# Side-chain swaps in a minibinder against lumazine synthase

The site on bacterial 6,7-dimethyl-8-ribityllumazine synthase posed a problem of mixed chemistry. Its helices, strands and loops placed nonpolar side chains among arginines and glutamates, so a binder had to cover greasy surface without stranding charges. All structures and binding effects described here were computed estimates and would need testing at the bench.

Target sequence: MPTTIRGEIQGAGLRIGIVAARFNEVVTDRLLQGALKALAEVGVREEDIEVVRVPGAFEVPFAADLLAGRGRFDAIVCLGAIVRGETQHHEFIARAVFSALQQIQLTRHIPVALGILTTDNLEQALQRSRDDTGNKGYEAARVAIECAQLHRQLG

Starting binder, 68 residues: MSWEAIKGLNRKGDPEEVAERLAEIVKENFPDADVYAGKQNSEYGSPKYYVALETKDGVEVLEIPPEN

Each step applied swaps to the reference, meaning the best binder up to that point. Swaps were combined, so their individual effects could only be inferred.

## The strands facing the target helices

Step 1 was Y50N + E60D + V61L. Binder Y50 lay against target L122, E60 sat near the like-charged target E123, and V61 touched E123 and hydrogen-bonded to it through the backbone. The variant was expected to bind far less avidly than the reference. It could not be placed reliably, possibly because asparagine offered the leucine little nonpolar surface.

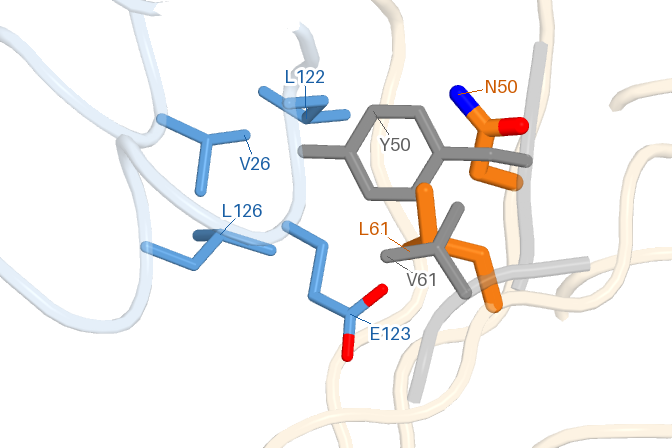
V61L and Y50N near target L122 and E123, with old side chains gray, new ones orange and target residues blue. These views use one predicted model apiece and draw its polar contacts as dashes; some don't hold up in repeat predictions, and the text doesn't count them.

Step 2, Y50H + E54N + V59A, altered Y50 again, along with E54, salt-bridged to target R30 and R130, and V59, which rested on target L126 and Q127. All told, predicted binding was far weaker. No dependable pose emerged; lost charge pairing and smaller side chains were both plausible causes.

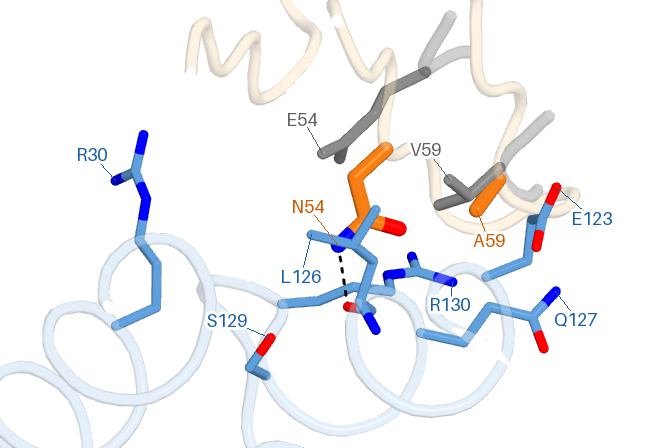
V59A and E54N near target R30, L126 and R130.

Step 3 introduced D34Y + Y36K + V59K. Binder D34 had no steady contact, Y36 covered target V26 and hydrogen-bonded to R30, and V59 met L126. The change was computed to be strongly destabilizing for binding. The pose was uncertain, but lysines probably suited neither the nonpolar patch nor the nearby arginines.

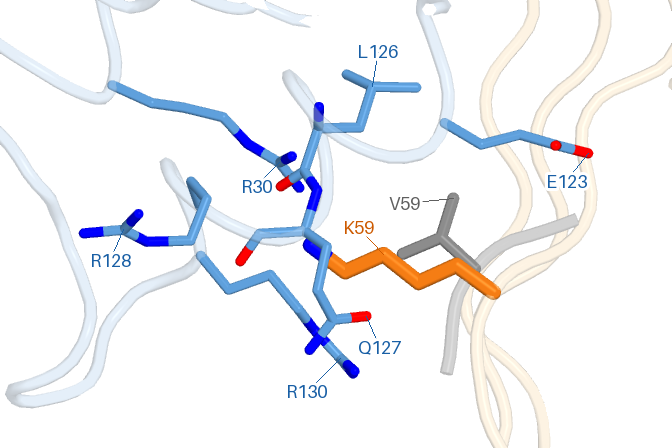
V59K near target L126 and R130, with the variant laid onto the earlier design's pose.

Step 4, D34E + Y36E + V61A, revisited the free D34, Y36 on target V26, and V61 on target E123. The swaps sharply reduced predicted affinity and left the binding mode unresolved. Glutamate could complement R30 in principle, so the missing ring or the shortened V61 may have mattered more than charge.

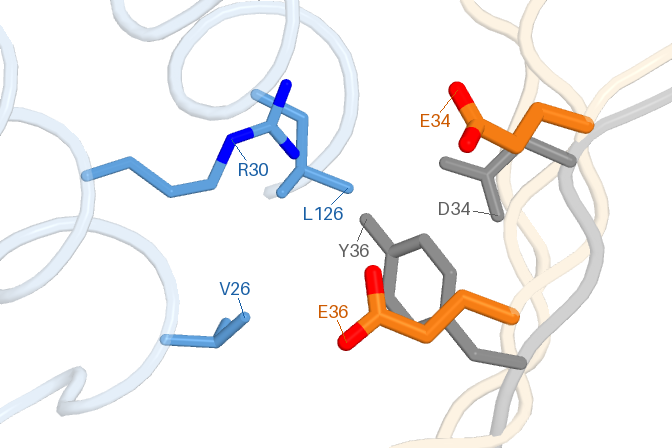
Y36E and D34E near target V26, R30 and L126.

Step 5, Y50N + E54Q + V59T, replaced the binder's contacts with target L122, the two arginines and L126. This greatly weakened the modelled interaction, and no reliable pose was found. Glutamine and threonine roughly preserved shape, suggesting that charge and nonpolar character counted, although Y50N could also have been responsible.

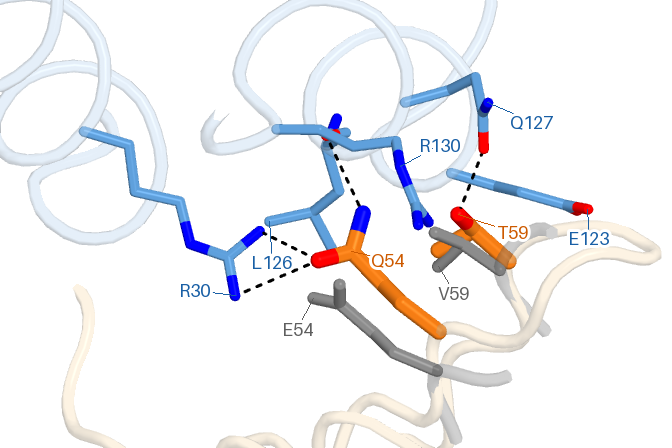
V59T and E54Q near target R30, L126 and R130.

## The loop beside target F23

Step 6 was N41E + S42I. Binder N41 lay against target F23, which S42 only grazed. The variant was expected to bind more avidly, and it became the reference. E41 kept the F23 contact, I42 reached target E86, and binder E43 gained a backbone-to-backbone hydrogen bond with E86. The larger, branched isoleucine may have helped seat the loop.

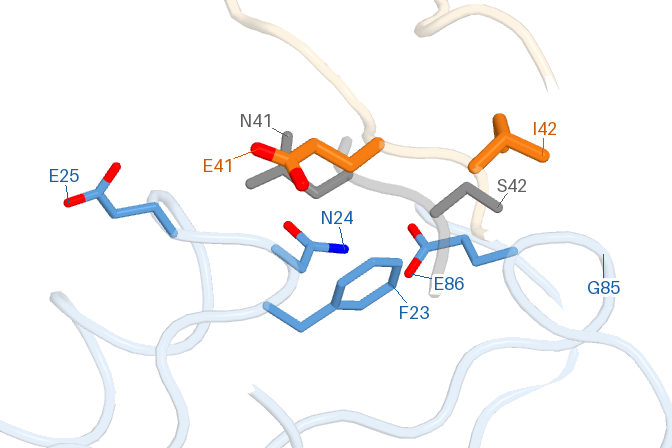
N41E and S42I near target F23, G85 and E86.

Step 7 combined E41D + E43G + T55S. Binder E41 touched target F23, E43 hydrogen-bonded to target E86 and T87, and the T55 backbone bonded to target R130. Overall, predicted binding was weaker. D41 added a bond to the target N24 backbone and S55 kept the R130 bond, but G43 only brushed F23. Losing the loop's hold on E86 and T87 probably outweighed the gain.

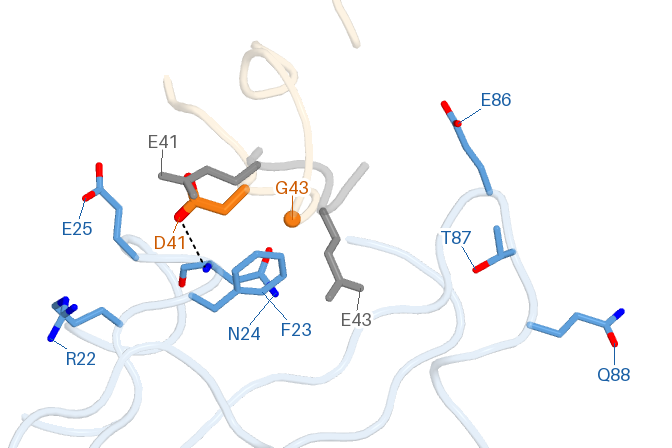
E41D and E43G near target F23, N24, E86 and T87.

Step 8, E43S + E54D, shortened the glutamates that engaged target E86 and T87 and the arginine pair, respectively. The computed effect was strongly destabilizing. S43 lost its predecessor's bonds, and D54 paired with R130 alone. Binder D34 took up R30, while Y36 lost its hydrogen bond there. Aspartate apparently lacked the reach to serve both arginines.

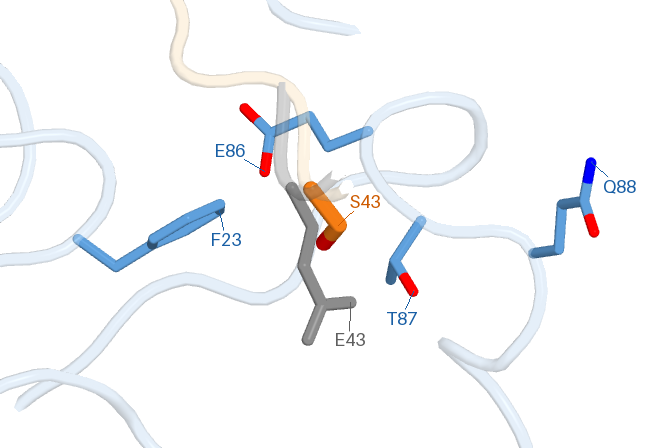
E43S near target F23, E86 and T87.

## The loop and its flanking strands

Step 9 made I42L + V61Q, where binder I42 touched target E86 and V61 touched target E123. The pair markedly reduced predicted affinity. Without a trustworthy pose the cause stayed unclear, though both swaps removed β-branched side chains, which restrict backbone shape.

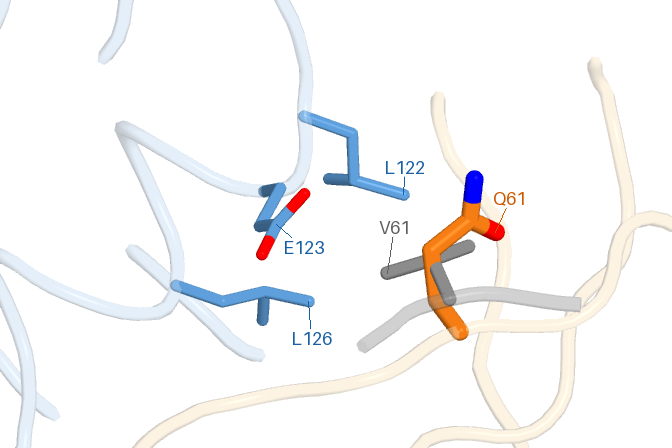
V61Q near target L122, E123 and L126.

Step 10 was E41W + E43S + V59Y. Binder E41 met target F23, E43 held E86 and T87, and V59 lay against L126, Q127 and R130. The modelled interaction was much weakened and had no settled geometry. The new rings may have been too bulky, and serine probably forfeited the contacts of E43 again.

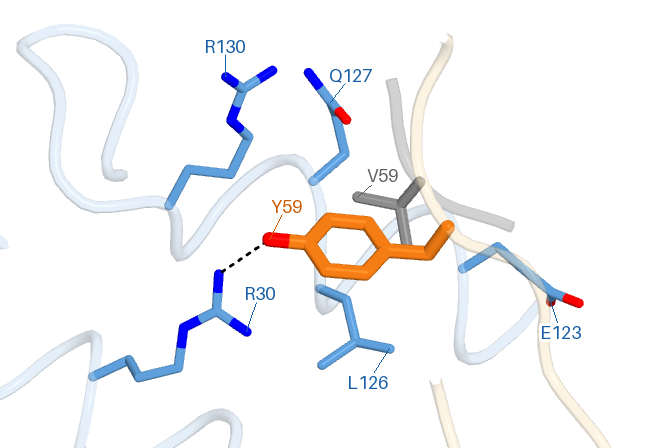
V59Y near target L126, Q127 and R130.

Step 11 introduced Y50A + K56R + G58Q. Binder Y50 covered target L122, whereas K56 and G58 only skimmed the target around R130. The variant was expected to bind far less avidly and could not be positioned with confidence. As with asparagine and histidine, alanine may have failed to replace the tyrosine's broad face.

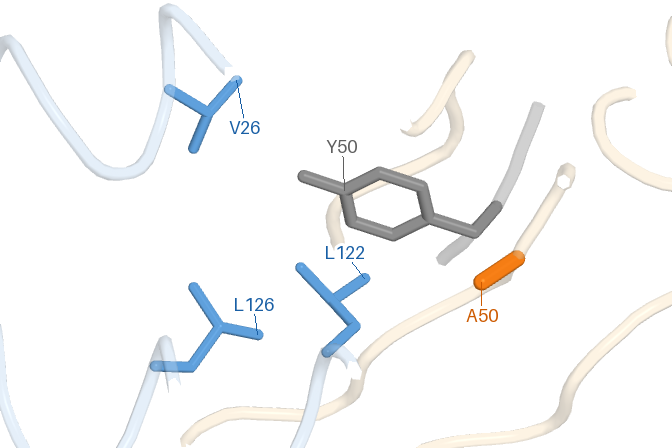
Y50A near target V26, L122 and L126.

Step 12, I42S + E43L, changed the binder residues that contacted target E86 and T87. On balance, predicted binding was weaker. L43 reached target F23, but S42 made little contact and binder Q40 lost target E86 and L122. The new nonpolar contact seemingly did not repay those losses.

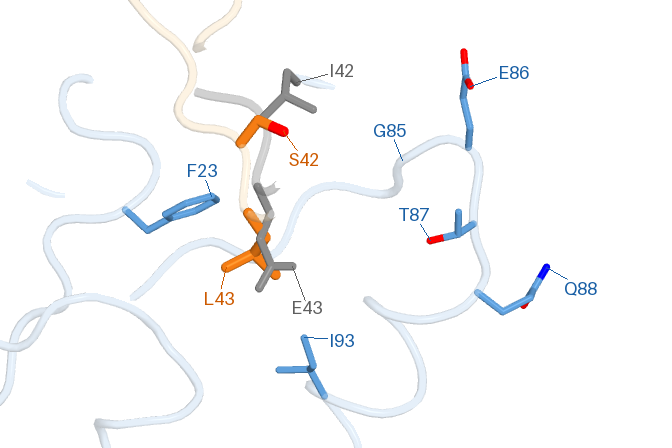
E43L and I42S near target F23, E86 and T87.

## The region around target I93 and H89

Step 13 was A5E + E43Y + V59I. Binder A5 had no steady contact, E43 bonded to target E86 and T87, and V59 lay on the L126 patch. The change was computed to stabilize binding and gave a new reference. Y43 settled against target F23, I82 and I93 and hydrogen-bonded to the backbone of target A57 and F58. I59 kept L126 and R130, E5 made no lasting contact, and E41 gained bonds to target N24, although Q40 and I42 left E86. Tyrosine likely fitted because its ring covered nonpolar surface while its hydroxyl satisfied backbone groups.

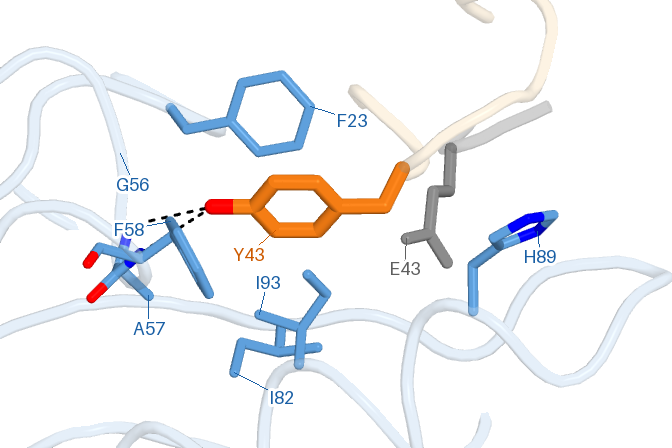
E43Y near target F23, A57, F58, I82 and I93, with the old binder laid onto the new pose.

Step 14 combined Y44G + G45E + G58K. Binder Y44 leaned on target H89, G45 had no steady partner, and G58 grazed target Q127 and R130. The swaps enhanced predicted affinity and were carried forward. E45 hydrogen-bonded to the target E86 backbone despite their like charges, and the binder K56 backbone bonded to R130. G44 and K58 made only glancing contact. Glycine may have let the loop bend to position E45.

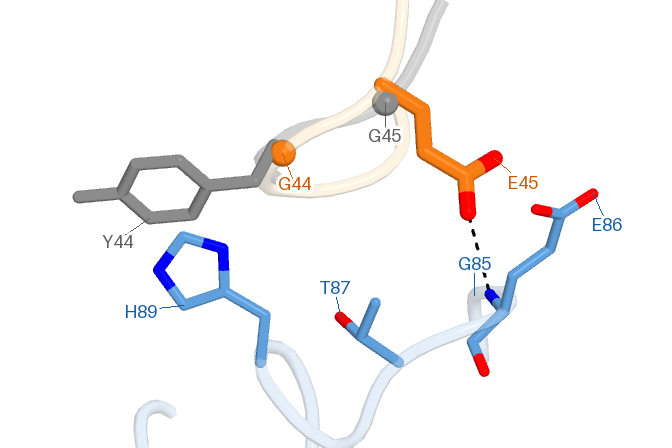
G45E and Y44G near target E86, T87 and H89.

## Contacts from target R30 to V83

Step 15 was Y36R + E41P + I42L. Binder Y36 touched target V26 and L126 and bonded to R30, E41 touched F23 and bonded to N24, and I42 met V83. The modelled interaction became much weaker. L42 kept V83, but R36 brought positive charge beside R30, P41 lost the N24 bonds, and Y43 lost its bond to target F58. Repulsion and proline's missing backbone NH probably outweighed new contacts between E45 and target T87.

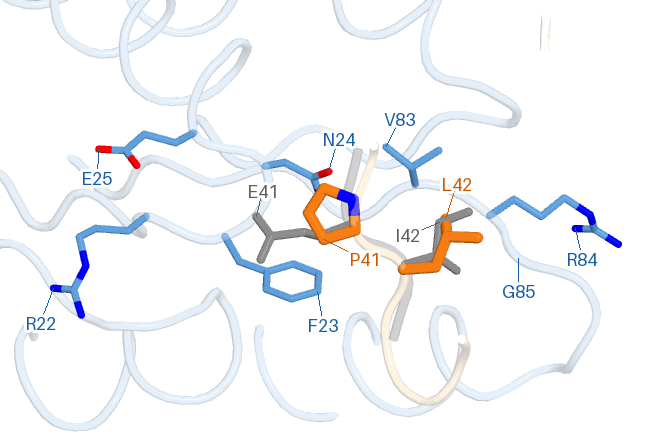
E41P and I42L near target F23, N24 and V83.

Step 16 made G44K + E54R + I59T. Binder G44 brushed target H89, E54 bridged R30 and R130, and I59 covered L126, Q127 and R130. The variant was expected to bind far less avidly, and its placement was unreliable. An arginine facing two target arginines was a likely liability, as was a more polar side chain beside L126.

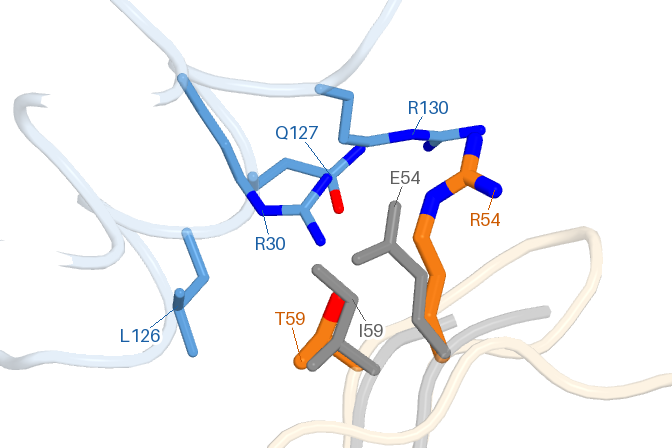
I59T and E54R near target R30, L126 and R130.

Step 17 was Y43W + T55L. Binder Y43 occupied the site lined by target F23, I82 and I93, and the T55 backbone bonded to target R130. Taken together, the swaps gave weaker predicted binding. L55 preserved its bond, but W43 touched H89 and I93 while losing F23, I82 and the bonds to A57 and F58. Tryptophan, larger and lacking a hydroxyl, apparently could not sit as tyrosine had.

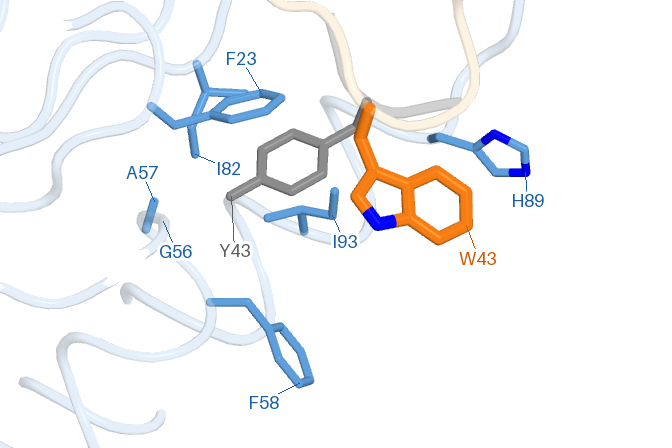
Y43W near target F23, A57, F58, H89 and I93.

Step 18 introduced A37Y + Q40L. Binder A37 grazed target V26, and Q40 rested on target L122. The computed effect was stabilizing, and both swaps were kept. Y37 still made little contact, whereas L40 touched both V83 and L122. Leucine plausibly suited these nonpolar neighbours better than an amide did.

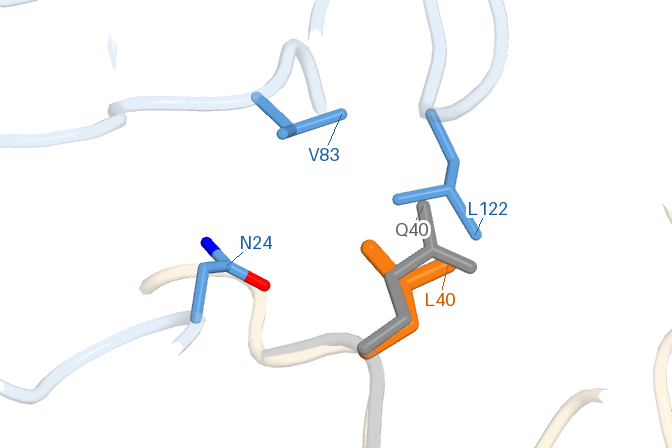
Q40L near target N24, V83 and L122.

## The interface as a whole

The step 18 variant was the best overall, with a confidently modelled interface and far stronger predicted binding than the start. It carried A5E + A37Y + Q40L + N41E + S42I + E43Y + Y44G + G45E + G58K + V59I.

Final binder: MSWEEIKGLNRKGDPEEVAERLAEIVKENFPDADVYYGKLEIYGESPKYYVALETKDKIEVLEIPPEN

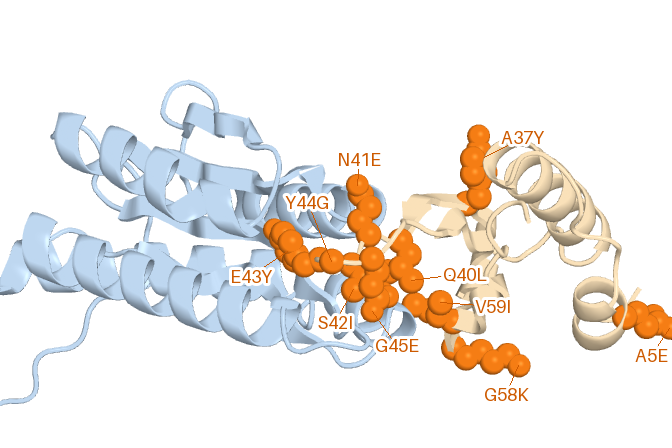
The final complex, with the target pale blue, the binder pale orange and side chains that differ from the start as orange spheres.

The predictions favored nonpolar coverage secured by well-placed polar bonds. Binder position 43 was best served by tyrosine, with its ring against target F23, I82 and I93 and its hydroxyl by the A57 and F58 backbone. Y36 covered target V26 and L126 while bonding to R30, and Y50 covered L122. Aliphatic L40, I42, I59 and V61 spanned target V83 and the stretch from L122 to R130. E54 supplied the charge and reach for both target arginines, E41 and E45 bonded to target N24 and E86, and positions 55 and 56 held R130 through their backbones.

With the caveat that no swap was tested alone, the predictions argued against positive charge at binder positions 36 and 54, a shortened or neutral residue at 54, and replacing Y36, Y50 or V61. They also disfavored proline or tryptophan at 41, leucine at 42, tryptophan or small residues at 43, and tiny, polar or aromatic side chains at 59.